# Substitutions in a helical minibinder against CusF

The starting design is an 85-residue minibinder that lays two helices across a β-sheet of its target, the copper binding protein CusF from Alphaproteobacteria.

Starting design: SAEEDMLRTTSYFVDLLVAAAANGNEEGIDEVVEQQKKQFRLFLEMDLGDDNEKIEYYFRIFLRQLEAKVKVLRPDKRAEEAAAQ

Target sequence: MRTIPAIVLAAFLAVSHPAQAAGPNGGLTTVADGHPIELVSTDKDLTFFVIGEDGKPVDTAGMTAKAFVQVGGKTETVALKGAAPNKLSGTLPAPLAAGAKVVLSTKMHGHNIQARFEK

A model of the two together, with the target as the first chain:
Amino acid sequence: MRTIPAIVLAAFLAVSHPAQAAGPNGGLTTVADGHPIELVSTDKDLTFFVIGEDGKPVDTAGMTAKAFVQVGGKTETVALKGAAPNKLSGTLPAPLAAGAKVVLSTKMHGHNIQARFEK
Amino acid sequence: SAEEDMLRTTSYFVDLLVAAAANGNEEGIDEVVEQQKKQFRLFLEMDLGDDNEKIEYYFRIFLRQLEAKVKVLRPDKRAEEAAAQ
């Protein structure tokens, strides 16, 4: 039997939930309230792909959300709308720079989800 | 936990301000501070809805962290101005 030191436990927490893990669409993933969420951005567009706690895509049709993004040295708000099949998307005021922080806020079926990303 | 997630998000909003202030001048820092307060309150209202008790709880934590960061920025600004005299 091998002993696991306390430092390994701290590293396990960091490895288990990295905010910057690559997702199936080539973006950044995180887990928010048991929901895997992937952020994909282009120069003009911000898109989130939402997976439910059951591992299945969430029907985002008719949903609205907001993202708080660091662009141009300021916090900007991006209005997001649901798009099939499991997307929340909106228009960026400027491209996201490396190291930019993003906060997604949305309501899903009566409960609130907040997801944090860093590029 | 839900509280841990919210505290991390609170720190994210403070960090967004610190990055903006590092690029701004003295007049810009006051505007950025007020804008960031508005943005975080908007976030809290969207996330917590009518739960005013929790909104005020996290807003107070945010303000405390924000004020600590702003104090560091302002002494550097005054030292720079004094050195330029």

At the centre of the interface, Phe13 on the binder's first helix and Phe43 on its second rest against the target's Phe68 and Val103. The surroundings are more polar. The first helix runs past the target's Gln114, Arg116 and Lys101, while the second reaches Thr75, Lys66 and Asn112.

All structures and binding outcomes here come from computation, and none has been measured. Each mutant is made from, and compared with, the best design so far, called the template. The starting design is the first template.

## D5P and F13L

The binder's Asp5 forms a salt bridge and a backbone hydrogen bond with the target's Arg116, while Phe13 lies against the target's Phe68 and Val103. Replacing them with proline and leucine is predicted to be strongly deleterious. The mutant has no reliable bound pose. Proline removes the charge and may distort the helix, and leucine offers less surface than a ring, but their effects cannot be separated.

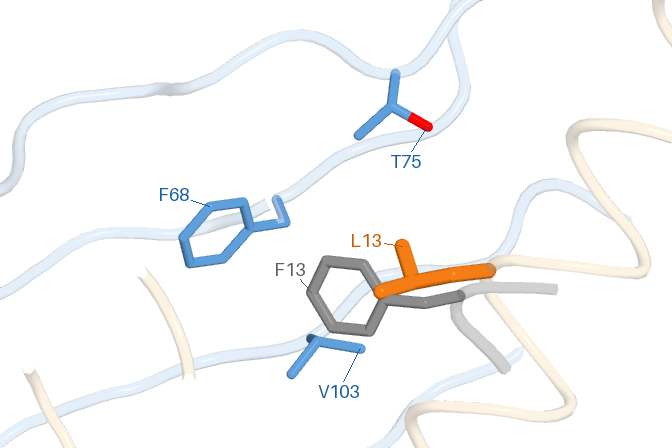
F13L overlaid on the template's pose, with the old side chain gray, the new one orange, and the target's Phe68, Thr75 and Val103 blue. Only one of the repeated predictions is pictured each time, with dashes for its possible hydrogen bonds; the text follows the consensus of the predictions, so the two can differ.

## F43T and D47T

Two residues of the second helix become threonine: Phe43, which touches the target's Phe68, Val103, Ser105 and Gln114, and Asp47, which hydrogen-bonds to Gln114 and, through its backbone, to Asn112. The pair is expected to reduce affinity sharply. No dependable complex emerges. Threonine may be too small to replace the ring and is a relatively poor helix former, though either substitution could be responsible.

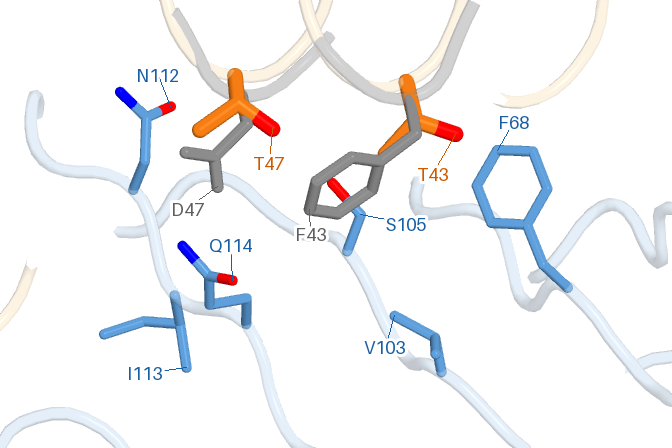
F43T and D47T overlaid near the target's Phe68, Val103, Asn112 and Gln114.

## Y12E

The binder's Tyr12 sits against the target's Lys101, Val103 and Arg116, so this substitution puts an acid near two basic side chains. It is predicted to be deleterious. The binder's placement becomes uncertain. Charge pairing apparently does not make up for a ring that can cover valine and the hydrocarbon stems of lysine and arginine.

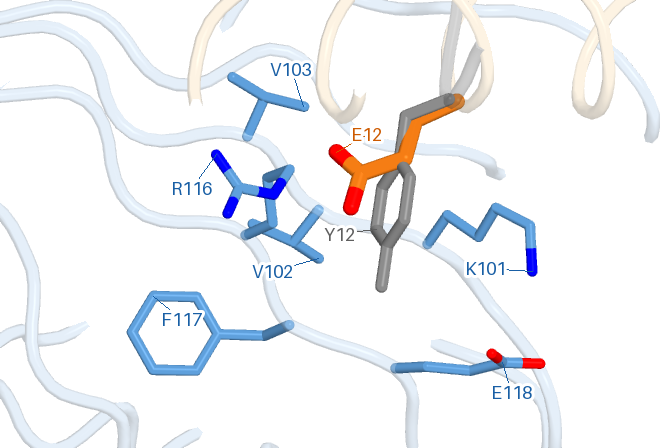
Y12E overlaid beside the target's Lys101, Val103 and Arg116.

## D47K

Lysine reverses the charge of the binder's Asp47, the hydrogen-bonding partner of the target's Asn112 and Gln114. A large loss of affinity is expected. With no trustworthy pose, the reason is an inference: lysine's side chain cannot accept a hydrogen bond from Gln114, and it adds positive charge against an already basic face.

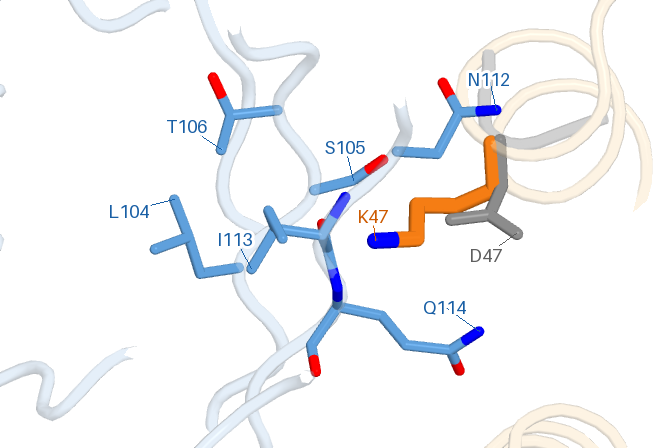
D47K overlaid near the target's Ser105, Asn112 and Gln114.

## F13Y

This mutant adds a hydroxyl to the binder's Phe13, whose ring meets the target's Phe68 and Val103. The addition is predicted to be highly deleterious. The binder no longer settles convincingly on the target, perhaps because the hydrophobic centre has neither room nor a hydrogen-bonding partner for the hydroxyl.

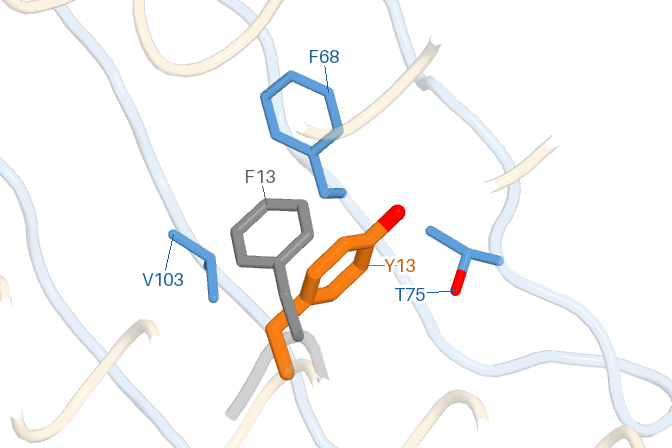
F13Y overlaid against the target's Phe68, Thr75 and Val103.

## F43Y

The same hydroxyl goes onto the binder's Phe43, which lies between the target's nonpolar Phe68 and Val103 and its polar Ser105 and Gln114. Affinity is expected to fall steeply. The modelled pose is too uncertain to supply new contacts. Polar neighbours help a hydroxyl only if the geometry suits, and the ring probably fits too closely to be extended.

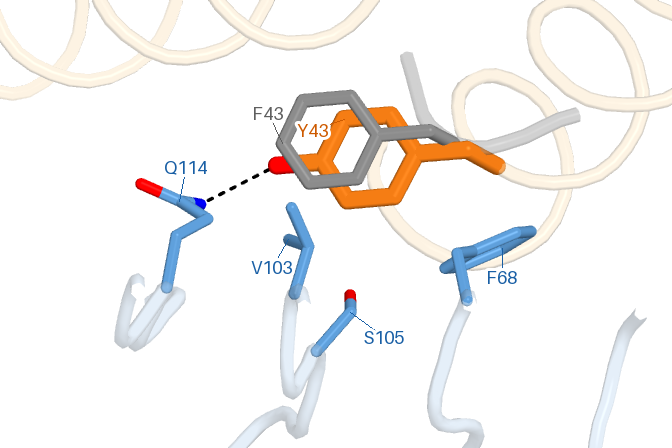
F43Y among the target's Phe68, Val103, Ser105 and Gln114.

## F13N

Asparagine puts a small amide where the binder's Phe13 contacts the target's Phe68 and Val103. This is predicted to be strongly deleterious. No clear binding mode remains. Taken with F13Y, the result suggests that this position needs a side chain that is both bulky and nonpolar.

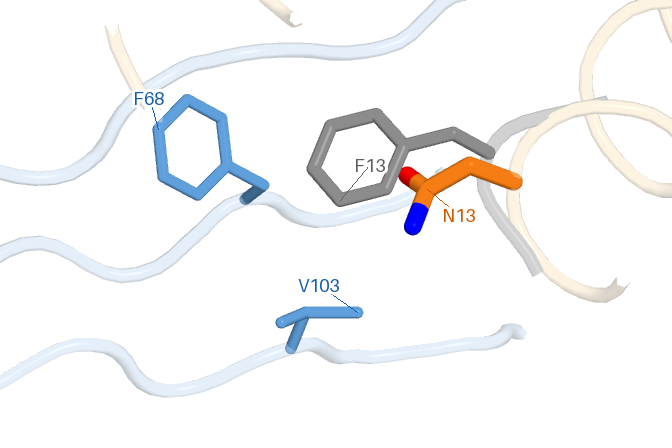
F13N overlaid next to the target's Phe68 and Val103.

## M6Q

The binder's Met6 leans on the target's Gln114, and glutamine is a polar replacement of similar length. The substitution is expected to reduce affinity. The complex is not reliably placed, so there is no evidence of pairing between the amides. Methionine's nonpolar character may matter, either against the target or within the binder.

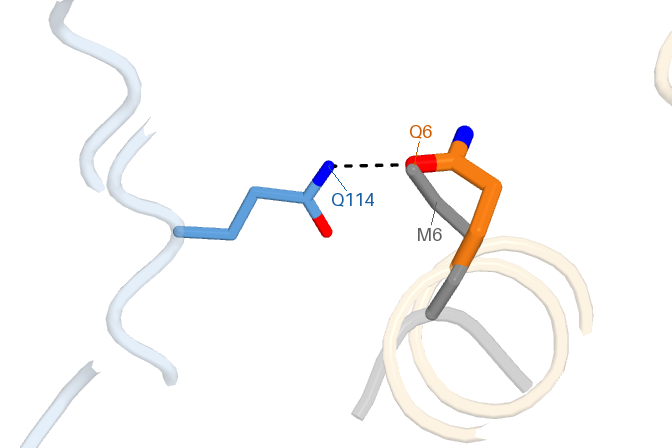
M6Q beside the target's Gln114.

## Y12A

Alanine trims the binder's Tyr12 to a methyl group, removing the ring that touches the target's Lys101, Val103 and Arg116. The predicted effect is severely deleterious. The mutant lacks a credible pose. Since alanine suits helices well, lost packing is a likelier cause than a disturbed backbone.

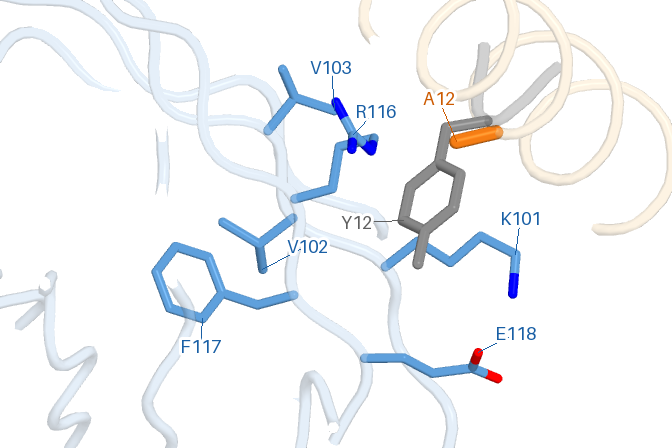
Y12A overlaid near the target's Lys101, Val103 and Arg116.

## Y12F

Here the binder's Tyr12 loses only its hydroxyl, keeping the ring that faces the target's Lys101, Val103 and Arg116. The substitution is predicted to be beneficial, and this mutant becomes the template. Phe12 touches the same residues as tyrosine, so the contacts alone do not explain the gain. The hydroxyl has no modelled hydrogen bond to the target, and removing it may make the ring cheaper to bury.

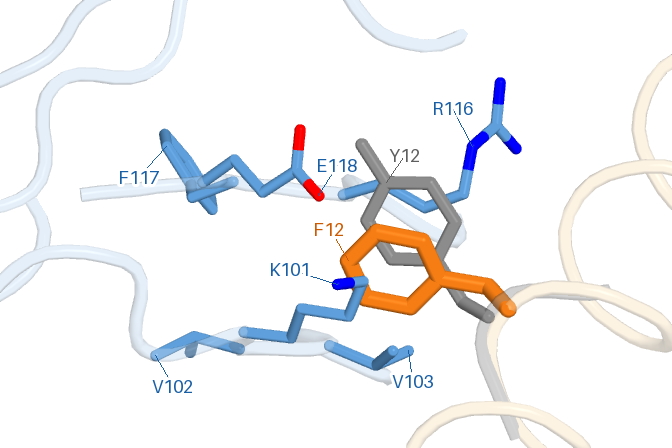
Y12F against the target's Lys101, Val103 and Arg116.

## Q39Y

In the template, which now carries Y12F, Gln39 rests on the target's Thr75. Exchanging it for tyrosine is expected to reduce affinity greatly. The resulting pose is unreliable. A rigid ring may crowd a stretch of sheet that the slimmer, flexible glutamine can follow.

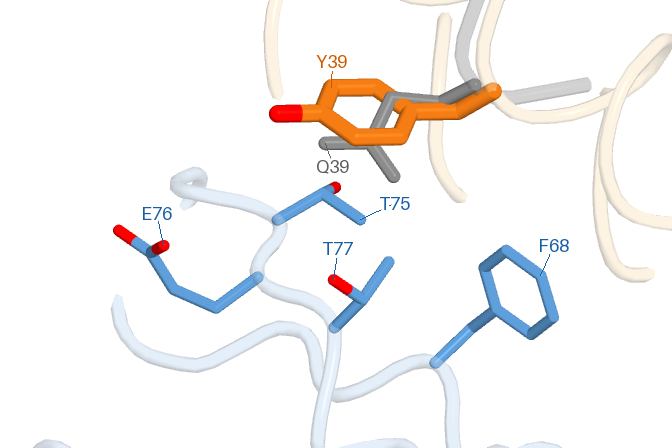
Q39Y near the target's Phe68, Thr75 and Thr77.

## L42F

The binder's Leu42 touches the target's Phe68, and phenylalanine would bring another aromatic ring to that contact. The mutant is predicted to be strongly deleterious. It yields no well-defined complex in which ring stacking could be seen. The space beside Phe68 may not accommodate so broad a side chain.

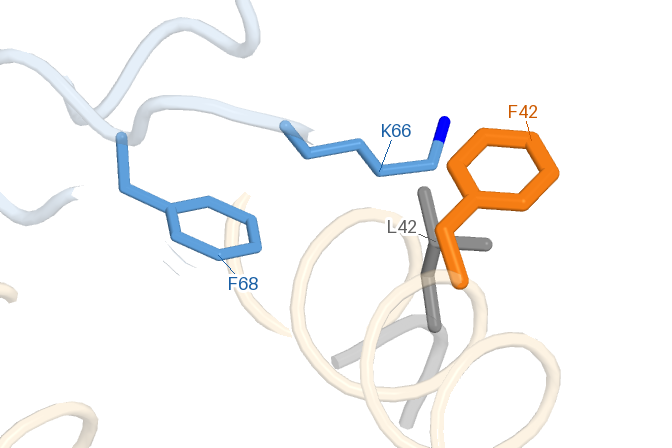
L42F beside the target's Lys66 and Phe68.

## D47Q

The binder's Asp47, with its hydrogen bond to the target's Gln114 and its backbone bond to Asn112, becomes a longer, neutral glutamine. This is expected to enhance affinity, and D47Q joins Y12F in the template.

Gln47 keeps those bonds and adds others to the target's Ser105 and the backbone of Ile113. The likely advantage is extra reach, together with an amide that can donate as well as accept. Elsewhere, the binder's Gln39 gains contact with the target's Phe68, and Leu42 with Lys66. The binder's Asp5 now touches Gln114 but gives up its backbone bond to Arg116.

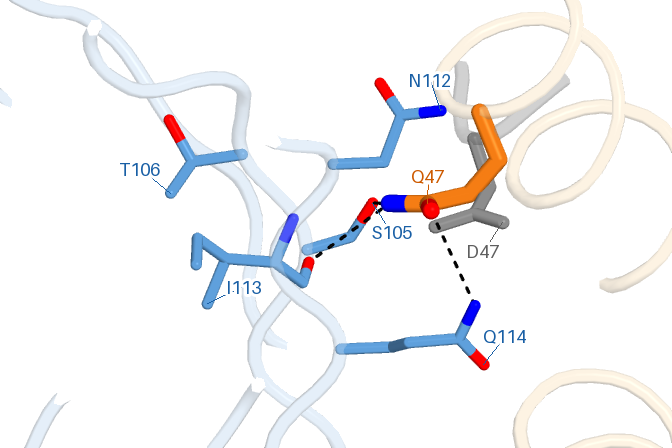
D47Q with the target's Ser105, Asn112, Ile113 and Gln114.

## D5K and F13L

Lysine replaces the binder's Asp5, which touches the target's Gln114 and forms a salt bridge with Arg116, while leucine replaces Phe13 over the target's Phe68 and Val103. Together they are predicted to be highly deleterious. The bound arrangement is unresolved. Repulsion from Arg116 is plausible, but so is poorer central packing. F13L appears in both mutants that alter Asp5, so neither position can be singled out.

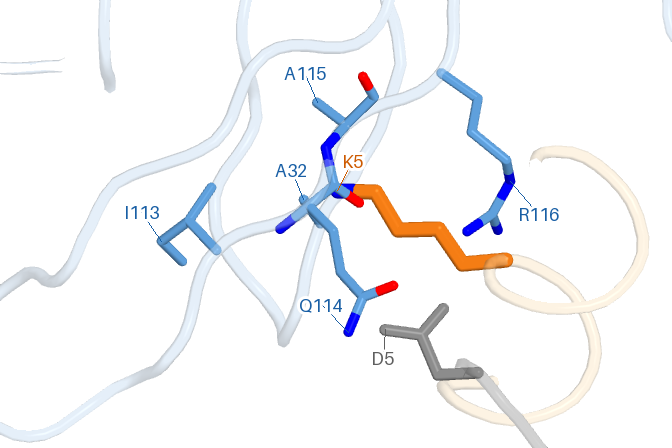
D5K overlaid near the target's Gln114 and Arg116.

## F12W

Tryptophan enlarges the ring of the binder's Phe12, which contacts the target's Lys101, Val103 and Arg116. Reduced affinity is expected. Trp12 still meets Lys101 and Arg116, but it leaves Val103 and reaches the target's Phe117 and Glu118. The larger ring seems to trade a snug hydrophobic contact for less useful ones further along the strand.

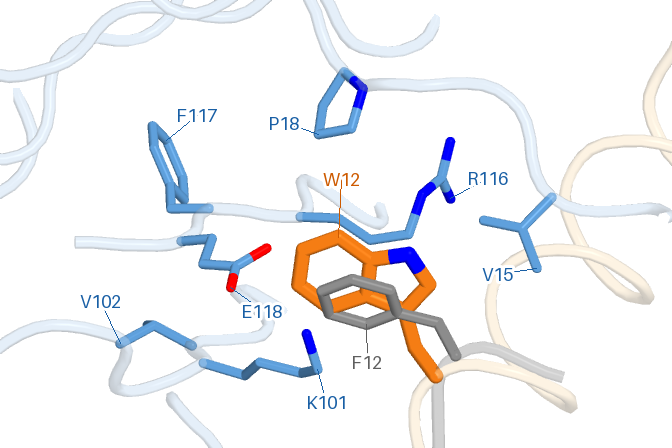
F12W, with the template laid onto the mutant's pose, near the target's Lys101, Arg116, Phe117 and Glu118.

## F12T

A small, β-branched threonine takes the place of the binder's Phe12 against the target's Lys101, Val103 and Arg116. It is predicted to be severely deleterious. No convincing pose is found. As with alanine and glutamate, the side chain probably cannot cover the surface that a flat ring spans.

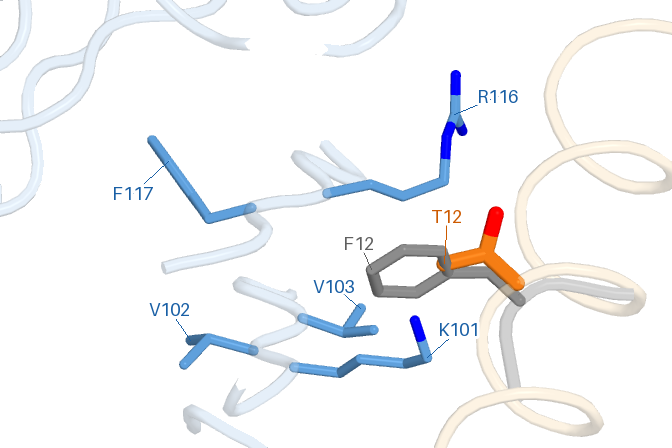
F12T overlaid beside the target's Lys101, Val103 and Arg116.

## M6R

In the current template, Met6 only grazes the target's Gln114. Changing it to arginine is expected to reduce affinity sharply. The binder cannot be placed with confidence, and so slight a contact does not explain so large an effect. A positive charge might repel the target's Arg116 or compete with it for the binder's Asp5.

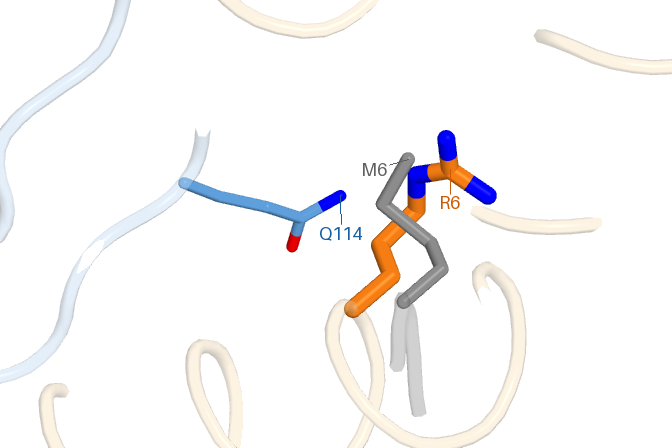
M6R overlaid next to the target's Gln114.

## Q47L

The binder's Gln47 hydrogen-bonds with the target's Ser105, Asn112, Ile113 and Gln114, and leucine offers similar bulk without the amide. The exchange is predicted to be strongly deleterious. New contacts cannot be assigned reliably. Leucine's side chain makes no hydrogen bonds, which supports the idea that glutamine contributes through its polar tip.

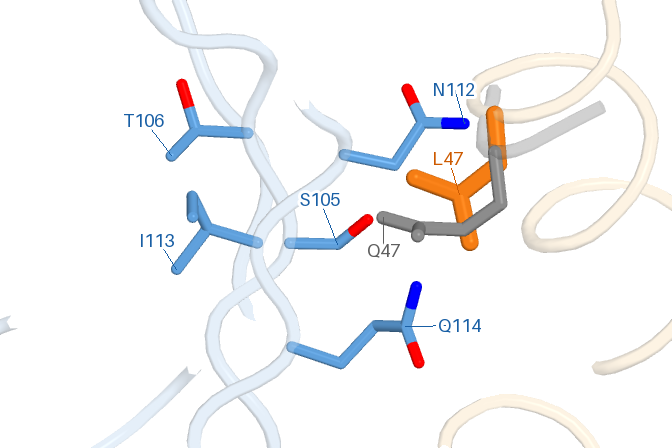
Q47L among the target's Ser105, Asn112, Ile113 and Gln114.

## Q36G and L42E

Glycine replaces the binder's Gln36, which hydrogen-bonds to the target's Thr75, and glutamate replaces Leu42, which touches the target's Lys66 and Phe68. The pair is expected to enhance affinity greatly, and both substitutions enter the template.

Glu42 retains leucine's contacts and adds a salt bridge to Lys66, while Gly36 makes no consistent contact with the target. The binder's Ala19 and Asn23 now reach the target's Gln70 and Gly72, respectively, and its Gln39 hydrogen-bonds to Thr75. Its Phe13 loses touch with Val103. The salt bridge is an appealing explanation, but removing the Gln36 side chain may also let the helices settle differently, and neither substitution is tested alone.

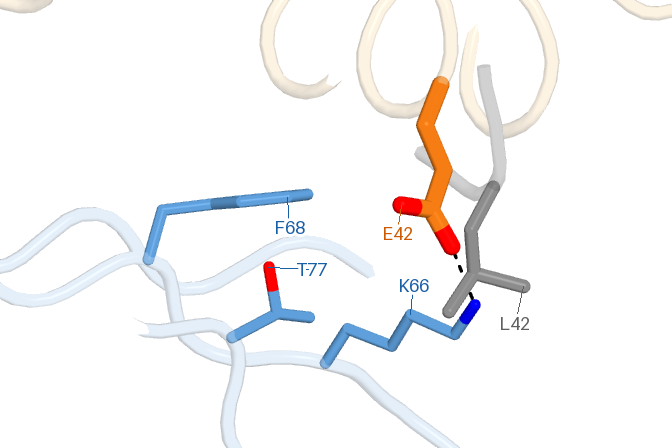
L42E with the target's Lys66, Phe68 and Thr77.

## Y12F, Q36G, L42E and D47Q together

The best design of the series carries these four substitutions. Its modelled interface is confident, and it is predicted to be a large improvement on the starting design.

Final design: SAEEDMLRTTSFFVDLLVAAAANGNEEGIDEVVEQGKKQFREFLEMQLGDDNEKIEYYFRIFLRQLEAKVKVLRPDKRAEEAAAQ

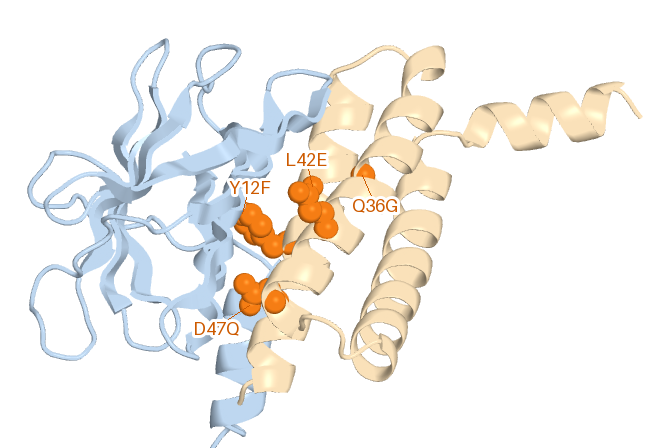
The whole final complex, with the target pale blue, the binder pale orange, and side chains that differ from the start as orange spheres.

The predictions favor phenylalanine at binder positions 12, 13 and 43, covering the target's Phe68 and Val103 and the neighbouring Lys101 and Arg116. Tyrosine is less favorable at all three. Small or polar replacements fare poorly where tested, as does the larger tryptophan at position 12.

Around that centre, they favor flexible polar side chains matched to the target. Glutamine at binder position 47 bonds to Ser105, Ile113 and Gln114, and glutamine at 39 bonds to Thr75. Acids at 5 and 42 pair with Arg116 and Lys66, although neither is assessed alone, and the support for Glu42 comes together with Gly36. Methionine is preferred to glutamine at position 6. The changes to avoid, on these predictions, are added rings at 39 or 42, positive charge at 6 or 47, and a nonpolar side chain such as leucine at 47.